Engineer: This site poses a mixed chemical problem. The target offers a greasy strand, Leu24 to Leu27, with exposed backbone, and beside it a cluster of acids: Asp39, Asp41 and Asp44, with Glu36 and Asp29 nearby. A binder has to satisfy both. The target is a DUF4258 domain-containing protein from Myxococcia, and the starting binder is a 93-residue helical miniprotein.
Target sequence: MDVTQPLKPPDARRLIGAILATGLVLLSDHAVKEMEKDDLDMGDALNVLRAGIVREPEWENGEWRYHVETPRMTFVIALESEATLVIVTAWRKKP
Starting binder sequence: NELVERIKKALEKLKEYFGGSGDAIDAIIERLEKAEDSPLMKKAEEKLAGISDEQLEEALKYIIEKKNTPPKGVSREEYQVLMQAFYQFAQNQ

Structure prediction before any mutation:
Amino acid sequence: MDVTQPLKPPDARRLIGAILATGLVLLSDHAVKEMEKDDLDMGDALNVLRAGIVREPEWENGEWRYHVETPRMTFVIALESEATLVIVTAWRKKP
Amino acid sequence: NELVERIKKALEKLKEYFGGSGDAIDAIIERLEKAEDSPLMKKAEEKLAGISDEQLEEALKYIIEKKNTPPKGVSREEYQVLMQAFYQFAQNQ
Repeated sequence: MDVTQPLKPPDARRLIGAILATGLVLLSDHAVKEMEKDDLDMGDALNVLRAGIVREPEWENGEWRYHVETPRMTFVIALESEATLVIVTAWRKKP
Repeated sequence: NELVERIKKALEKLKEYFGGSGDAIDAIIERLEKAEDSPLMKKAEEKLAGISDEQLEEALKYIIEKKNTPPKGVSREEYQVLMQAFYQFAQNQ
């Protein structure tokens, strides 16, 4: 699977699941700061990545990014490889 | 898996530190034992081979306190790998 190309949501969903099972989930410096502001931790991230809805890829800052979300939280990720994803930012959604 | 044993020892010590949470920590230890041979735990063992038992204990304390940044002496990657292993296996199921 070529992560340099945009993945449709079902393929991204599948790759995220594989990375959760055998790969690495990393936080960017920006994500750490944003998560701290909204009282989010790695447990929240892993839960949303496991169970959340994956949206269509968006080209941002020179890479394809994916919004993964539940009604309460959004995590934005980049798929760095078939074995690693990076959480770029996150926030609690407002009612 | 050597990392699982190191984590179990650290969590036993942290039961005294946190008080009152002994049953929850015991459940975490049981889940970690079941994950001992998982690919993620084996990768974590390799990534965390370079930290001391004292650094591991402090990092686990930080994780339980929900801190997203590592204590001194533990790199960001080491801490994030430990967080992933802890949350994926200690809290799941």
What holds the two together at the outset?

Analyst: Mostly the binder's fifth helix. Its Gln80 lies against target Leu26 and Leu27 and hydrogen-bonds to the backbone of Leu27, while its Gln84 does the same for the backbone of target Gly23 and Val25. Binder Met83 and Tyr87 cover target Met42, and binder Arg76 forms a salt bridge with target Asp29. From the third helix, binder Lys43 reaches the backbone of target Thr22. In the loop before the fifth helix, binder Lys66 pairs with target Asp41. All of this, structures and outcomes alike, comes from computer prediction scored at the interface, not from measurement.

Engineer: Take Gln80, then, with its leucine contacts and its hydrogen bond to the backbone of target Leu27. Would the p.Gln80Ile mutant be preferred over the starting design?

Analyst: No, the starting design is predicted to bind better, so it remains the best design so far. With Ile80 the model settles on no reliable placement, so there are no new contacts to read. A likely reason is that isoleucine is greasy enough for the leucines but has no polar group to replace the hydrogen bond.

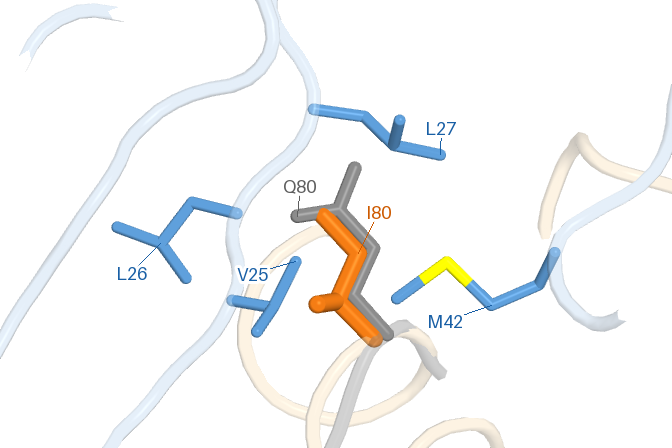
Close-up of p.Gln80Ile near target Val25, Leu26, Leu27 and Met42, with the old side chain gray, the new one orange and the target's residues blue. Only one of the repeated predictions is pictured each time, with dashes for its possible hydrogen bonds; the text counts only contacts that most of the models share.

Engineer: Now the loop. Binder Lys66 has its salt bridge with target Asp41, and binder Thr69 only grazes target Val32. True or false: p.Lys66His/p.Thr69Arg strengthens binding.

Analyst: True, binding is predicted to improve, and this mutant becomes the best design so far. His66 swaps the salt bridge for a hydrogen bond to target Asp41. Arg69 rests against target Val32 and forms a salt bridge with target Glu36, and binder Tyr87 gains a hydrogen bond to target Asp41. The new positive charge beside Glu36 probably contributes, though the two edits are not separated.

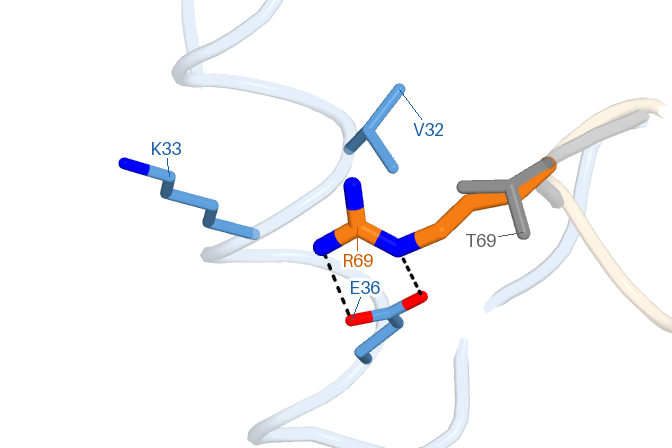
Close-up of p.Thr69Arg with target Val32, Lys33 and Glu36.

Engineer: Position 66 again: His66 now hydrogen-bonds to target Asp41. The other edit is at Ile28, in the second helix, which has no steady target contact. Is p.Ile28Val/p.His66Arg a neutral change?

Analyst: No, it is predicted to be beneficial, and it is carried forward. Arg66 forms salt bridges with target Asp39, Asp41 and Asp44 and hydrogen-bonds to the backbone of Asp39, despite sitting near the like-charged target Arg92. Val28 still touches nothing on the target. A full positive charge among three aspartates is the likelier source of the gain, but the pair was only tried together.

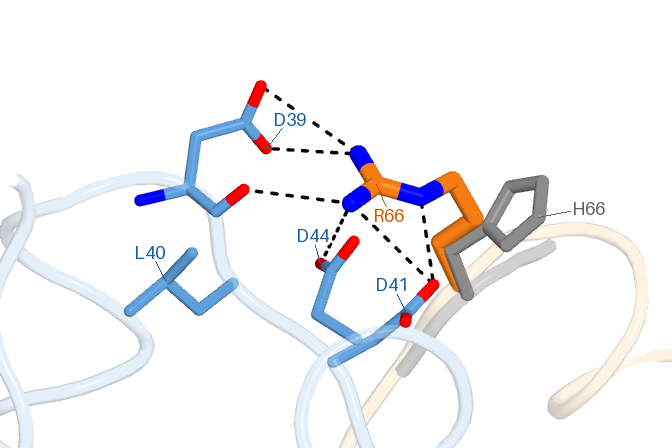
Close-up of p.His66Arg with target Asp39, Leu40, Asp41 and Asp44.

Engineer: Next, three edits at once. Binder Leu40, in the third helix, brushes target Leu20, Ala21 and Gly23; Arg69 holds target Glu36 and lies on Val32; Met83 covers target Met42. How does p.Leu40Tyr/p.Arg69Glu/p.Met83Asp change affinity?

Analyst: It probably lowers it by a wide margin, so the best design so far is unchanged. The predicted complex has no dependable arrangement, and none of the three new side chains can be assigned contacts. Glu69 would put a negative charge where Arg69 had met target Glu36, which may be part of the trouble, but the edits can't be ranked against each other.

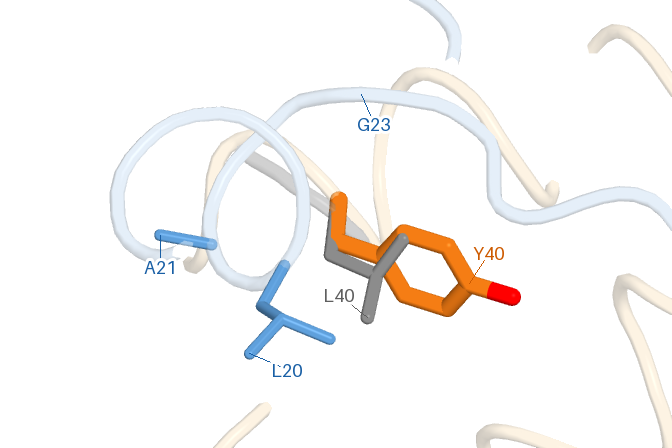
Close-up of p.Leu40Tyr, laid onto the earlier design's pose, with target Leu20, Ala21 and Gly23.

Engineer: Back to Gln80, still on target Leu26 and Leu27 with its backbone hydrogen bond. Is the p.Gln80Arg mutant expected to keep, gain or lose binding?

Analyst: It is expected to lose binding, and heavily; Gln80 stays. Again the model finds no trustworthy pose, so Arg80 has no contacts to report. Arginine is polar, as glutamine is, but it also brings a charge to a surface of leucines, which plausibly makes it a poor fit.

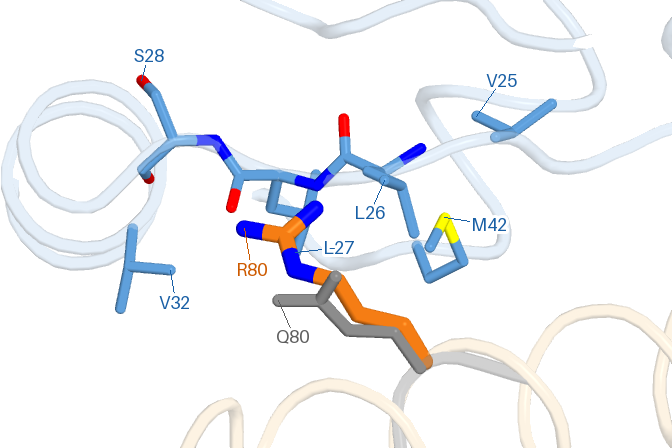
Close-up of p.Gln80Arg, laid onto the earlier design's pose, with target Val25, Leu26, Leu27, Ser28, Val32 and Met42.

Engineer: Then consider Arg66, with its three aspartate salt bridges, together with Met83 on target Met42. Does p.Arg66Thr/p.Met83Lys hurt binding?

Analyst: Yes, it is predicted to hurt badly, and the best design so far keeps both old residues. No confident interface emerges for the mutant. Threonine has no charge to offer the aspartates, a probable cost, though the lysine at 83 may matter just as much.

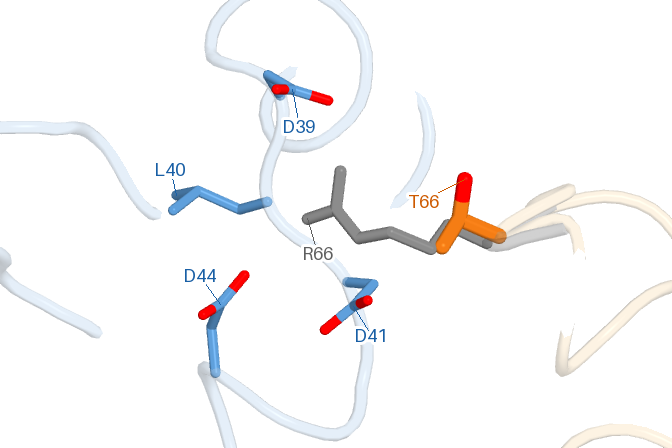
Close-up of p.Arg66Thr, laid onto the earlier design's pose, with target Asp39, Leu40, Asp41 and Asp44.

Engineer: Binder Glu77, in the fifth helix, just grazes target Leu24. Would the p.Glu77Phe mutant be preferred over the best design so far?

Analyst: Yes, it is predicted to bind better, and Phe77 is carried forward. The new ring lies against target Leu24 and Leu26. This is a single edit, so the predicted gain belongs to it. The likely reason is simple: a large nonpolar side chain suits two leucines better than a charged one.

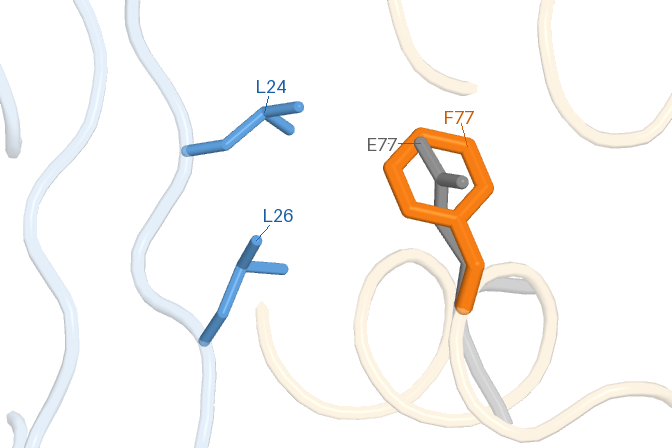
Close-up of p.Glu77Phe with target Leu24 and Leu26.

Engineer: Another triple. Leu32, in the second helix, has no steady target contact; the loop's Asn68 hydrogen-bonds to the backbone of target Leu40 and touches Asp41; Arg76 pairs with target Asp29. True or false: p.Leu32Ile/p.Asn68Val/p.Arg76Lys strengthens binding.

Analyst: True, binding is predicted to improve, and this mutant is the new best design so far. Val68 gives up the hydrogen bond but touches target Glu36 as well as Asp41. Lys76 keeps the salt bridge with Asp29, and Ile32 still contacts nothing. These contacts don't clearly explain the gain, and no single edit can claim it.

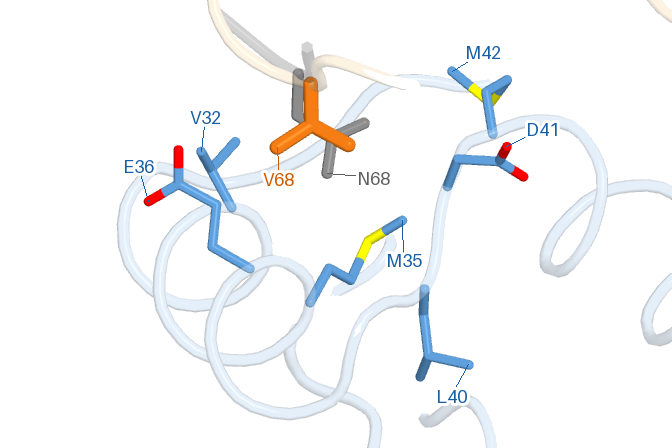
Close-up of p.Asn68Val with target Val32, Met35, Glu36, Leu40, Asp41 and Met42.

Engineer: Leu40 still brushes target Leu20, Ala21 and Gly23, and Arg69 holds Glu36 while resting on Val32. Is p.Leu40Phe/p.Arg69Met neutral?

Analyst: No, it is predicted to be detrimental, and it is not carried forward. Met69 stays on target Val32 but loses the salt bridge with Glu36. Phe40 makes only light contact with target Ala21, Thr22, Gly23 and Leu24, while binder Gln84 and Gln88 come away from target Leu46. Losing the charge pair is a reasonable suspect, but not an isolated one.

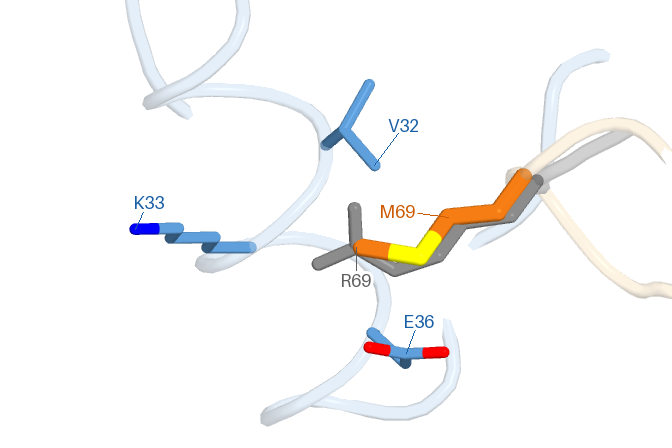
Close-up of p.Arg69Met with target Val32, Lys33 and Glu36.

Engineer: Ala90, late in the fifth helix, has no steady target contact. How does p.Ala90Gly change affinity?

Analyst: It probably leaves it about the same, so the best design so far stands. Gly90 makes no steady target contact either, which fits the flat result.

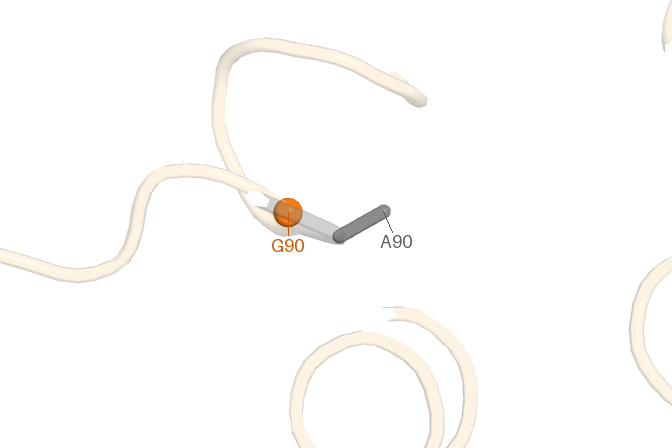
Close-up of p.Ala90Gly, where no target residue is close enough to be drawn.

Engineer: Two more positions away from the target: Gly19, in a loop, and Ile63, in the fourth helix. Is p.Gly19Pro/p.Ile63Met expected to keep, gain or lose binding?

Analyst: It is expected to keep it, with no real change, and the best design so far stays as it was. Neither new residue reaches the target. Binder Tyr87 does lose its hydrogen bond to target Asp41, and binder Gln88 its contact with Leu46, so those two contacts may count for little by themselves.

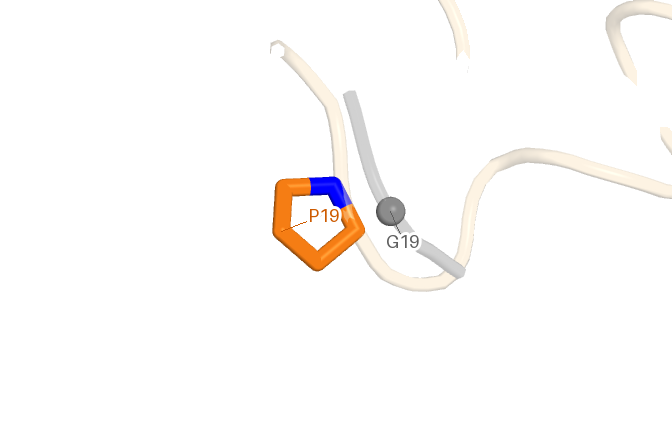
Close-up of p.Gly19Pro, where no target residue is close enough to be drawn.

Engineer: Now Arg66, among the aspartates, and Gln80, on the leucines, change together. Does p.Arg66Asn/p.Gln80Trp hurt binding?

Analyst: Yes, the predicted loss is large, and both old residues stay. Asn66 merely skims target Asp41, with every salt bridge gone. Trp80 rests on target Leu27 and Met42 but no longer hydrogen-bonds to the Leu27 backbone. Binder Lys43, Gln84 and Tyr87 each lose a contact too. Asparagine's missing charge likely matters, but the shares of the two edits are unknown.

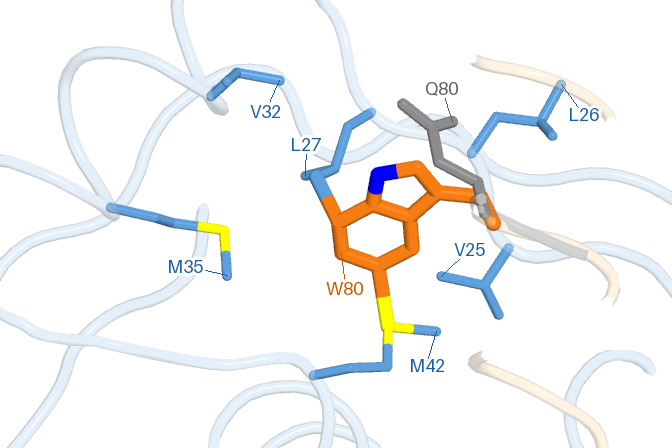
Close-up of p.Gln80Trp with target Val25, Leu26, Leu27, Val32, Met35 and Met42.

Engineer: Arg31, in the second helix, has no steady target contact. Would the p.Arg31Gly mutant be preferred?

Analyst: No; neither is predicted to bind better, and the best design so far is kept. Gly31 is just as far from any steady contact, so an unchanged interface is unsurprising.

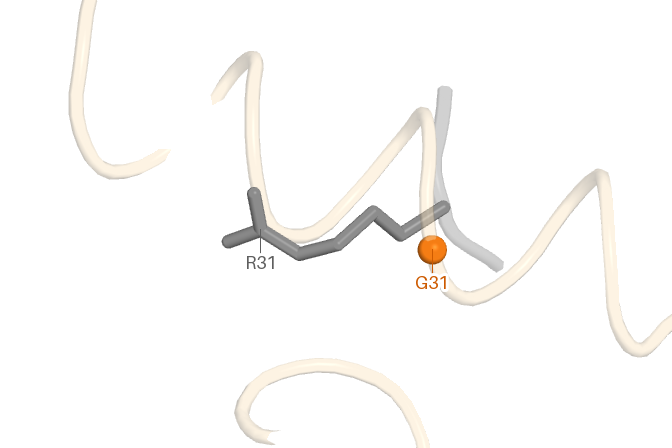
Close-up of p.Arg31Gly, where no target residue is close enough to be drawn.

Engineer: Arg66 has its aspartates, and Val68 touches target Glu36 and Asp41. True or false: trimming both, p.Arg66Ala/p.Val68Ala, strengthens binding.

Analyst: False; binding is predicted to get much weaker, and the mutant is set aside. Ala66 has no steady target contact, and Ala68 keeps only Glu36. Binder Arg69 also loses its packing on target Val32 and Glu36, and Tyr87 its hydrogen bond to Asp41. The lost positive charge at 66 is the likelier main cause, though the edits were made together.

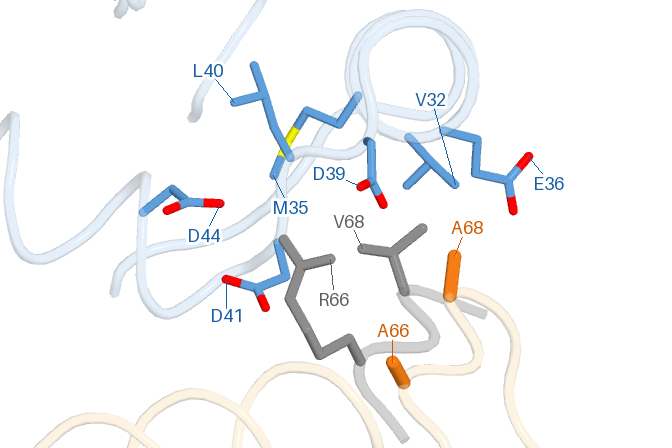
Close-up of p.Arg66Ala and p.Val68Ala with target Val32, Met35, Glu36, Asp39, Leu40, Asp41 and Asp44.

Engineer: Binder Lys43 hydrogen-bonds to the backbone of target Thr22 and lies on Leu24. Gln84 hydrogen-bonds to the backbone of target Gly23 and Val25 and touches Leu24, Val25 and Leu46. Is p.Lys43Arg/p.Gln84Glu neutral?

Analyst: No, it is predicted to be detrimental, so Lys43 and Gln84 remain. Arg43 keeps the Thr22 hydrogen bond but leaves Leu24. Glu84 keeps Val25 but loses the hydrogen bond to Gly23 and the contact with Leu46, and binder Pro39 loses target Thr22. The thinner set of contacts fits the result, without showing which edit costs more.

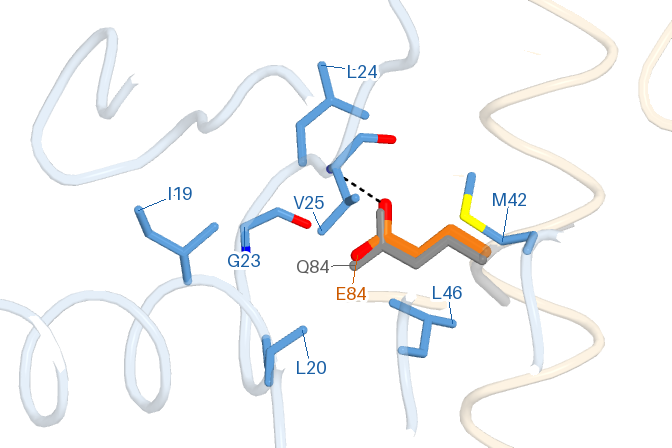
Close-up of p.Gln84Glu with target Ile19, Leu20, Gly23, Leu24, Val25, Met42 and Leu46.

Engineer: Val68 sits by target Glu36 and Asp41, and Tyr87 hydrogen-bonds to Asp41 while covering Met42 and Gly43. How does p.Val68Glu/p.Tyr87His change affinity?

Analyst: It probably lowers it, and the best design so far is again kept. Glu68 touches the same two acids, now with its own negative charge close to Asp41. His87 still covers Met42 and Gly43 but loses the hydrogen bond, and binder Arg69 loses its packing on Glu36. Repulsion at 68 is a fair inference, though not an isolated one.

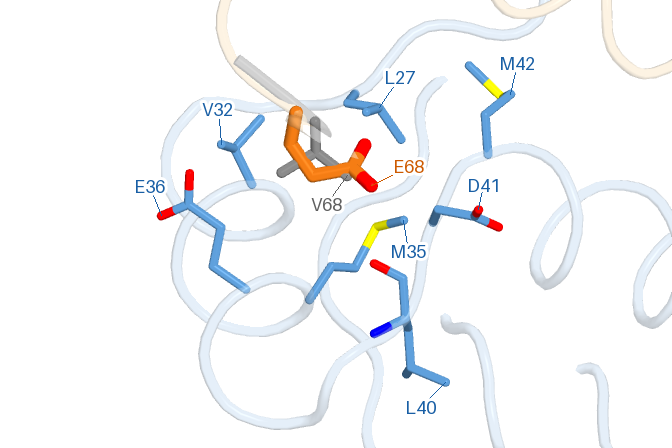
Close-up of p.Val68Glu with target Leu27, Val32, Met35, Glu36, Leu40, Asp41 and Met42.

Engineer: Which design stands as the overall best?

Analyst: The one that took in p.Leu32Ile/p.Asn68Val/p.Arg76Lys, on top of Val28, Arg66, Arg69 and Phe77. It is predicted to bind far better than the start, with a confident interface.
Final binder sequence: NELVERIKKALEKLKEYFGGSGDAIDAVIERIEKAEDSPLMKKAEEKLAGISDEQLEEALKYIIERKVRPPKGVSKFEYQVLMQAFYQFAQNQ

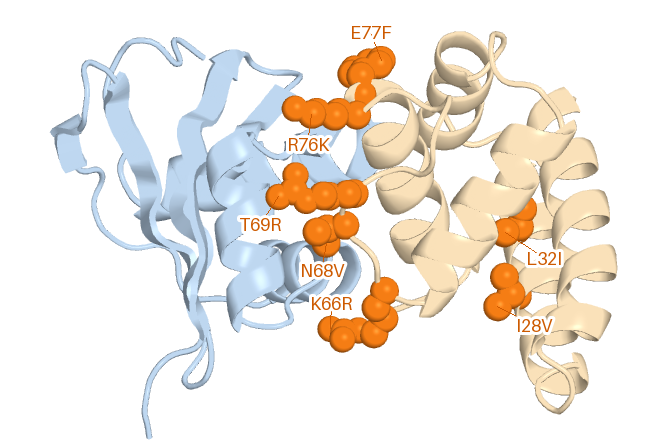
The whole final complex, with the target pale blue, the binder pale orange and the side chains that differ from the start shown as orange spheres.

Engineer: So what does this target want from a binder?

Analyst: The predictions favor positive charge facing the acids. Arginine at 66 suits target Asp39, Asp41 and Asp44; threonine, asparagine and alanine there all appear in mutants predicted far worse, though always with a second edit. Arginine at 69 suits target Glu36, and a lysine or arginine at 76 can hold Asp29.

Engineer: And along the strand?

Analyst: There they favor a nonpolar ring at 77, against target Leu24 and Leu26, the clearest gain because it was tested alone. At 80, keep glutamine: isoleucine and arginine each fail alone, and tryptophan fails in a pair, so neither grease nor polarity is enough by itself. Glutamine at 84 and lysine at 43 also look worth keeping, on weaker evidence.

Engineer: What should be avoided?

Analyst: Negative charge near the acids, as at 68 or 69, where valine and arginine are the better predicted choices. Replacing Met83 with a charged residue is also suspect, though never tested alone. Positions 19, 31, 63 and 90, away from the target, look tolerant of the changes tried, so they offer little to gain. Whether any of these designs really binds remains unknown.